User: What surface does this minibinder cover on its target, a hemerythrin domain-containing protein from Nonomuraea?

Target: MAADVITLITADHRRVEALLDRLKAERGERRDTVAELHVLLTAHARAEEDRVYPGIDAHHGLEAHKEAEVLLDALRRAEAGSAGFVETLELLAESIVPHMREEETTMLPLLARTAGDKRLKRIGAAFAERRQQLLRALAAAKPLEQAGQ

Starting binder: GEIEELEEEIRELLLEHPPSERLRELIRGSARRWAEGLSPEERERFLRRIEEALEESEEAEERAVESIPDSELFVRILRLRRRLARIIAARR

Reply: It covers a largely helical face where the target's hydrophobic V70, L71 and L91 lie among the acidic E67, E69, D73, E87, E90 and E94. The 92-residue binder meets this face with helices 2 and 4. All structures and outcomes here are computed predictions, with no binding measurements behind them.

User: What does P69L do to the binder?

Reply: P69 sits in the loop before helix 4 and has no stable contact with the target. Predicted binding is stronger with leucine, so this mutant becomes the parent, the design that receives further mutations. L69 rests against the target's R77. That contact may help, as may freeing the backbone from proline's constraints.

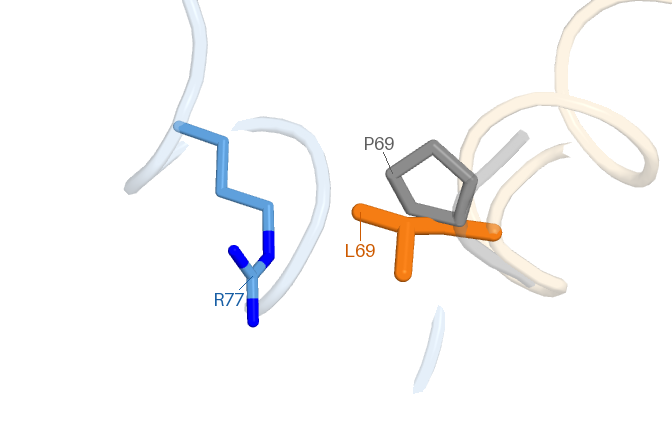
Binder mutation P69L beside target R77, with the old side chain gray, the new one orange and target residues blue. These views use one predicted model apiece and draw its polar contacts as dashes; the text goes by what most predictions agree on, which may be fewer bonds.

User: And E16R together with L78M?

Reply: E16 in helix 1 has no lasting target partner, while L78 in helix 4 lies against the target's L71 and L91. The pair strengthens predicted binding, and both are carried forward. R16 also lacks a partner, and M78 keeps leucine's. Binder R33 now leans on target H60 and binder W34 hydrogen-bonds to target E67, while salt bridges to target E63 and a contact with V70 disappear. Flexible methionine may let the helices settle differently, but neither mutation can be credited alone.

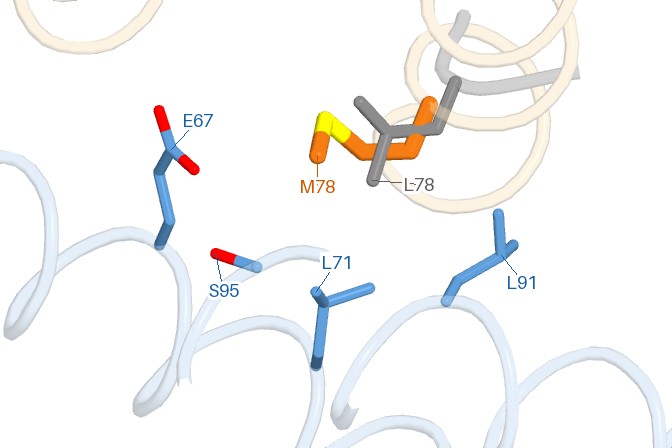
Binder mutation L78M with target E67, L71, L91 and S95.

User: How about E36H with R82N?

Reply: E36 in helix 2 hydrogen-bonds to target H60. R82 in helix 4 forms salt bridges with target E90 and E94 and lies along L91. Predicted binding is far weaker, and the parent stays. H36 holds no contact, and N82 manages only a hydrogen bond to E94. A short, neutral side chain cannot replace those salt bridges, a likely cost, though E36H may contribute.

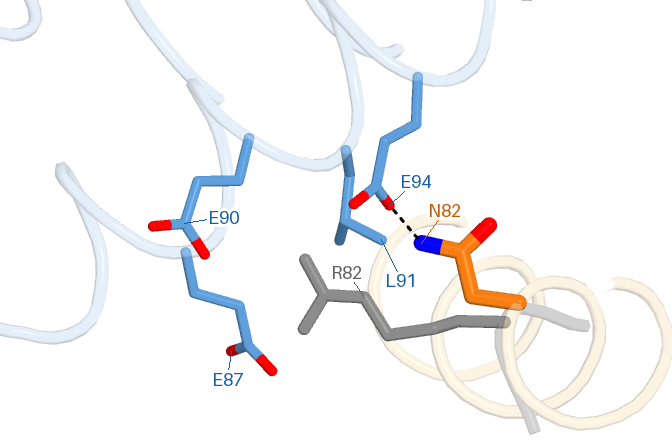
Binder mutation R82N with target E87, E90, L91 and E94.

User: What happens with E52R?

Reply: E52, in helix 3, does not engage the target. Reversing its charge leaves predicted binding about the same, and the mutation is not kept. R52 stays out of the interface too, and a salt bridge appearing between binder R32 and target E63 brings no evident benefit.

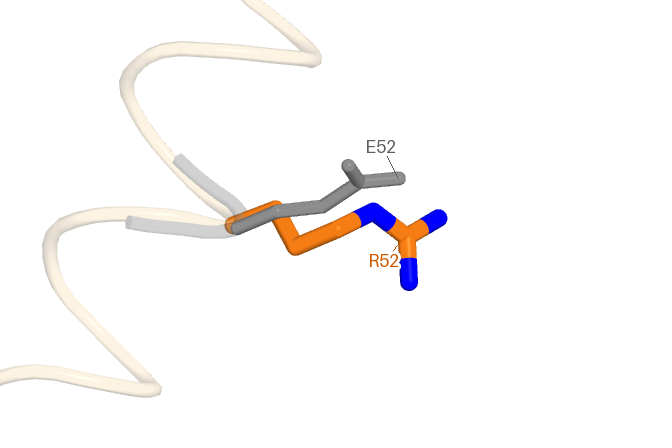
Binder mutation E52R, with no target residue near enough to draw.

User: And E61A?

Reply: Binder E61 is another helix 3 residue without a target partner. Predicted binding hardly moves, so the parent is retained. Alanine finds no partner either, which probably explains the indifference.

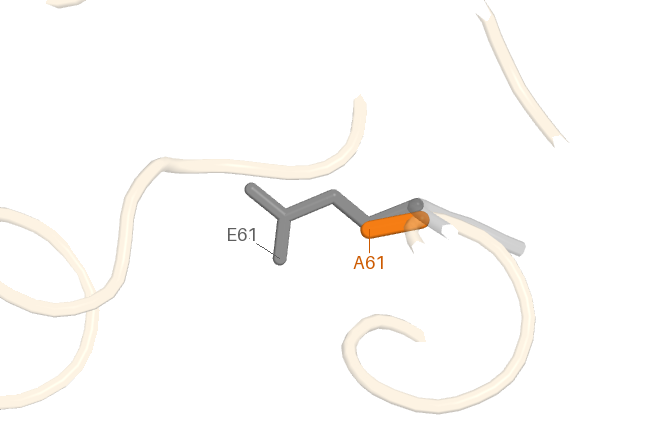
Binder mutation E61A, with no target residue close enough to show.

User: What comes of combining R22L and D70L?

Reply: R22 in helix 2 pairs with target E69 in the starting design, though not steadily in this parent. D70, at the start of helix 4, only grazes target V70. The mutant is predicted to bind much more weakly and is dropped. L22 has no stable contact, and L70 settles against V70, but binder S71 loses its hydrogen bond and packing with target D73. The start of helix 4 may shift, although this mutant cannot separate the two mutations.

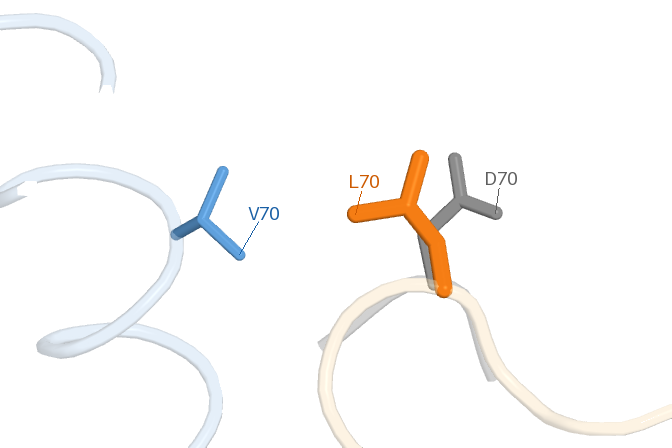
Binder mutation D70L beside target V70.

User: What about V75F plus R82K?

Reply: V75 in helix 4 brushes the target's L71, A74, E87, T88 and L91, and binder R82 bridges E90 and E94. Predicted binding weakens sharply, leaving the parent in place. The mutant cannot be placed reliably on the target, so its contacts are unknown. Phenylalanine may be too bulky for valine's space, or lysine may fail to span both glutamates.

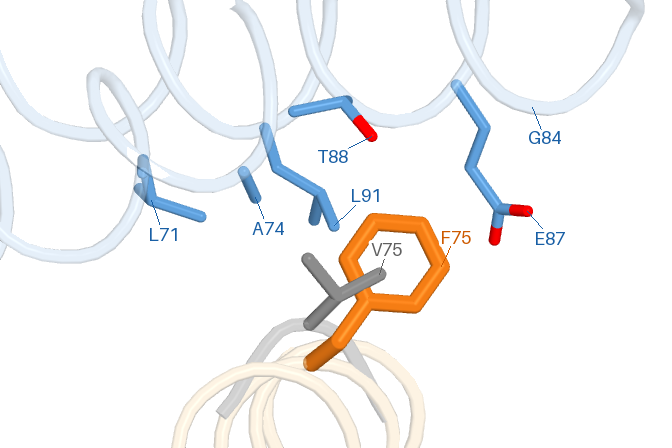
Binder mutation V75F with target L71, A74, G84, E87, T88 and L91.

User: How does W34F with L69G fare?

Reply: W34 in helix 2 donates a hydrogen bond to target E67, and loop residue L69 touches target R77. Far weaker binding is predicted, so neither mutation is adopted. Both contacts vanish, as does that of binder R33 with target H60. Phenylalanine lacks tryptophan's NH donor, and glycine removes a side chain and may loosen the loop. Either could be responsible.

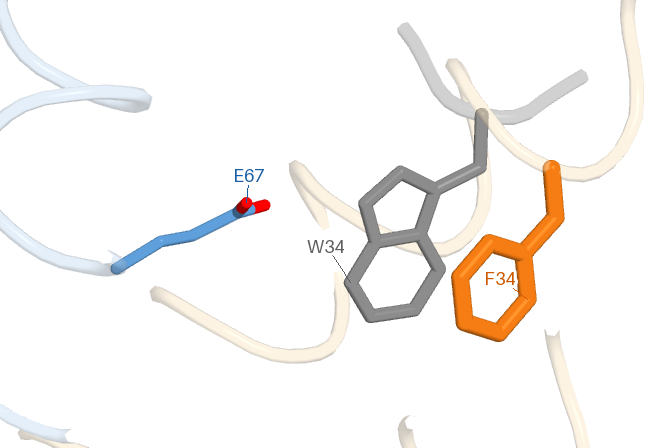
Binder mutation W34F beside target E67.

User: And L69Q alone?

Reply: This again replaces the leucine lying against target R77. Predicted binding is essentially unchanged, and the parent keeps L69. Glutamine only skims R77, which suggests that the gain from P69L owes more to removing proline than to hydrophobic packing.

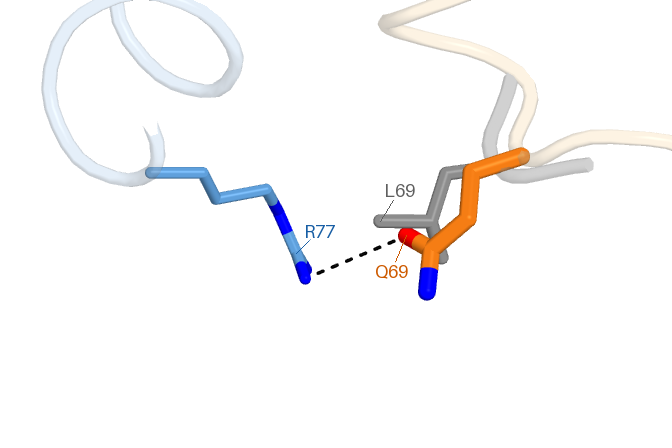
Binder mutation L69Q beside target R77.

User: What do S39P and L80V do?

Reply: Neither S39, in a loop, nor L80, in helix 4, has a persistent target contact. Predicted binding comes out stronger, making this mutant the new parent. P39 and V80 have no such contact either, so the interface does not explain the gain. Proline might stiffen the loop, but its effect cannot be separated from valine's.

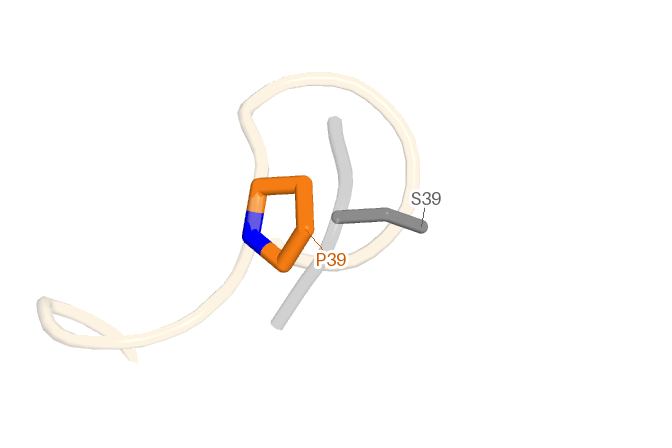
Binder mutation S39P, with no target residue within drawing range.

User: What is the effect of R33Y?

Reply: R33 in helix 2 lies against the target's H60 and A64, forms a salt bridge with E67 and hydrogen-bonds to the backbone of S95. The mutant roughly matches the parent in predicted binding and is not carried forward. Y33 sits against target H60 and E63, while binder E36 loses its hydrogen bonds to target H59 and H60. Aromatic packing may offset the lost polar contacts, or they may contribute little.

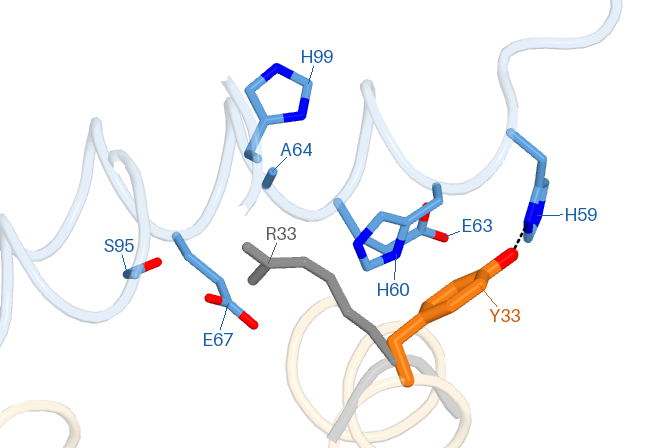
Binder mutation R33Y with target H59, H60, E63, A64, E67, S95 and H99.

User: What about D70L by itself?

Reply: Binder D70 has just its glancing contact with target V70. Predicted binding is much weaker, so aspartate stays. L70 makes no stable contact here, and the binder's R22, L69 and S71 lose interactions with target E69, R77 and D73, respectively. D70L thus does damage without R22L. Aspartate often stabilizes the first turn of a helix, so it may hold its neighbors in position.

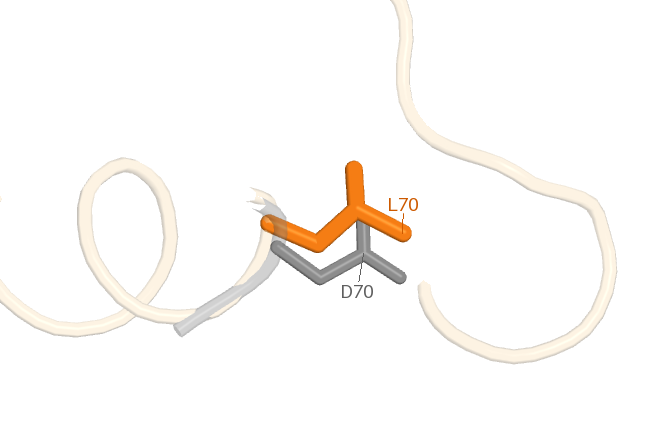
Binder mutation D70L, with no target residue near enough to appear.

User: And S71Y?

Reply: S71 in helix 4 hydrogen-bonds to target D73 and nestles against D73 and A74. There is no appreciable change in predicted binding, and the parent stands. Y71 contacts target A74 and R77, while binder L69 loses its hold on R77. The ring seems to trade one set of contacts for another of similar worth.

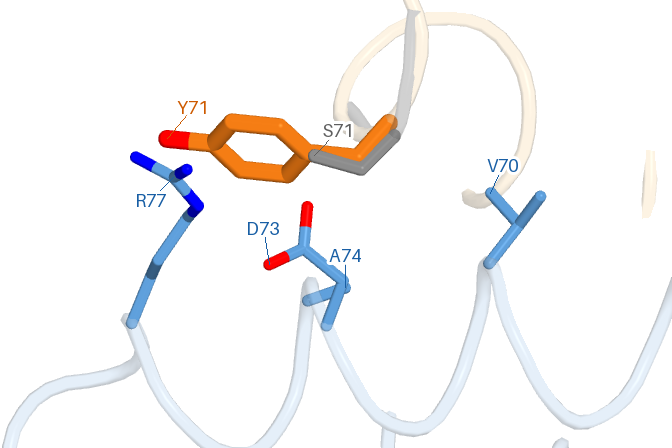
Binder mutation S71Y with target V70, D73, A74 and R77.

User: How do D70E and V75G behave together?

Reply: Both helix 4 residues touch the target lightly, D70 at V70 and V75 around L71 and L91. This pair greatly weakens predicted binding and is discarded. E70 has no lasting contact, and G75 scarcely reaches L91. Glycine may leave a gap and destabilize the helix, while glutamate keeps aspartate's charge but changes its reach. Their shares of the loss are unresolved.

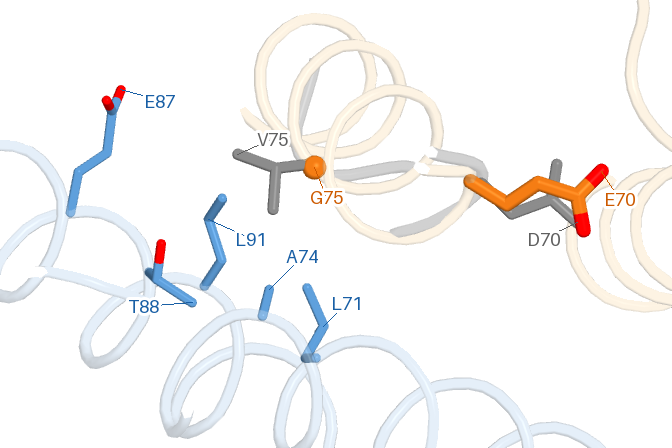
Binder mutations V75G and D70E with target L71, A74, E87, T88 and L91.

User: What about R33E with M78Q?

Reply: Binder R33 pairs with target E67 and touches H60, A64 and S95, while binder M78 covers target L71 and L91. Predicted binding is weaker, and the parent is kept. E33 still touches H60 but puts negative charge near E67, which loses contacts with binder S30 and W34. Q78 retains only L91. Charge repulsion and a polar amide on a hydrophobic patch are both plausible causes.

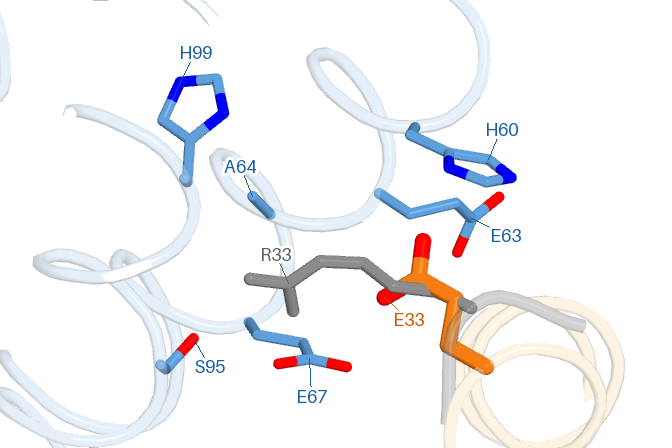
Binder mutation R33E with target H60, E63, A64, E67, S95 and H99.

User: Which design is best overall?

Reply: It is the one carrying E16R, S39P, P69L, L78M and L80V. Its predicted binding is far stronger than the starting design's, and its interface is modelled with confidence.

Final binder: GEIEELEEEIRELLLRHPPSERLRELIRGSARRWAEGLPPEERERFLRRIEEALEESEEAEERAVESILDSELFVRIMRVRRRLARIIAARR

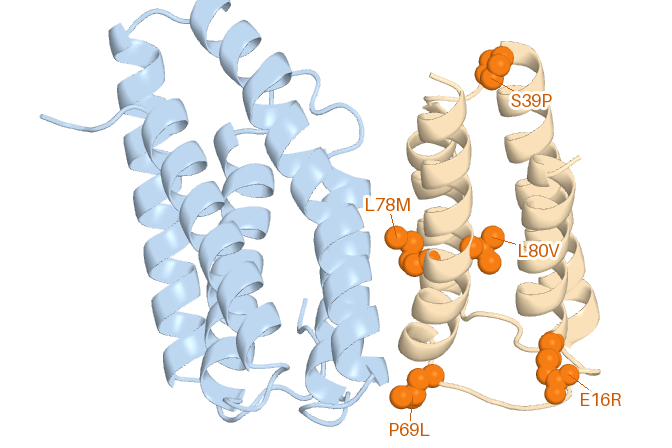
The final complex, with the target pale blue, the binder pale orange and side chains that differ from the start as orange spheres.

User: What does this target want from a binder?

Reply: The predictions favor a hydrophobic center bordered by partners for the target's acids. On binder helix 4, F74 and M78 cover the target's V70, L71 and L91, with R79 pairing with target E87 and R82 with E90 and E94. On helix 2, the hydrogen-bond donors S30, R33 and W34 surround target E67, L26 adds packing, and R22 pairs with target E69.

They also favor aspartate at binder position 70, leucine or glutamine over proline at 69, and probably a modest hydrophobic residue like valine at 75. Tyrosine is tolerated at 33 and 71. The clearest thing to avoid is leucine at 70. Evidence from paired mutations also argues against replacing R82 or W34, glycine at 69 or 75, phenylalanine at 75, glutamate at 33 or 70, and glutamine at 78.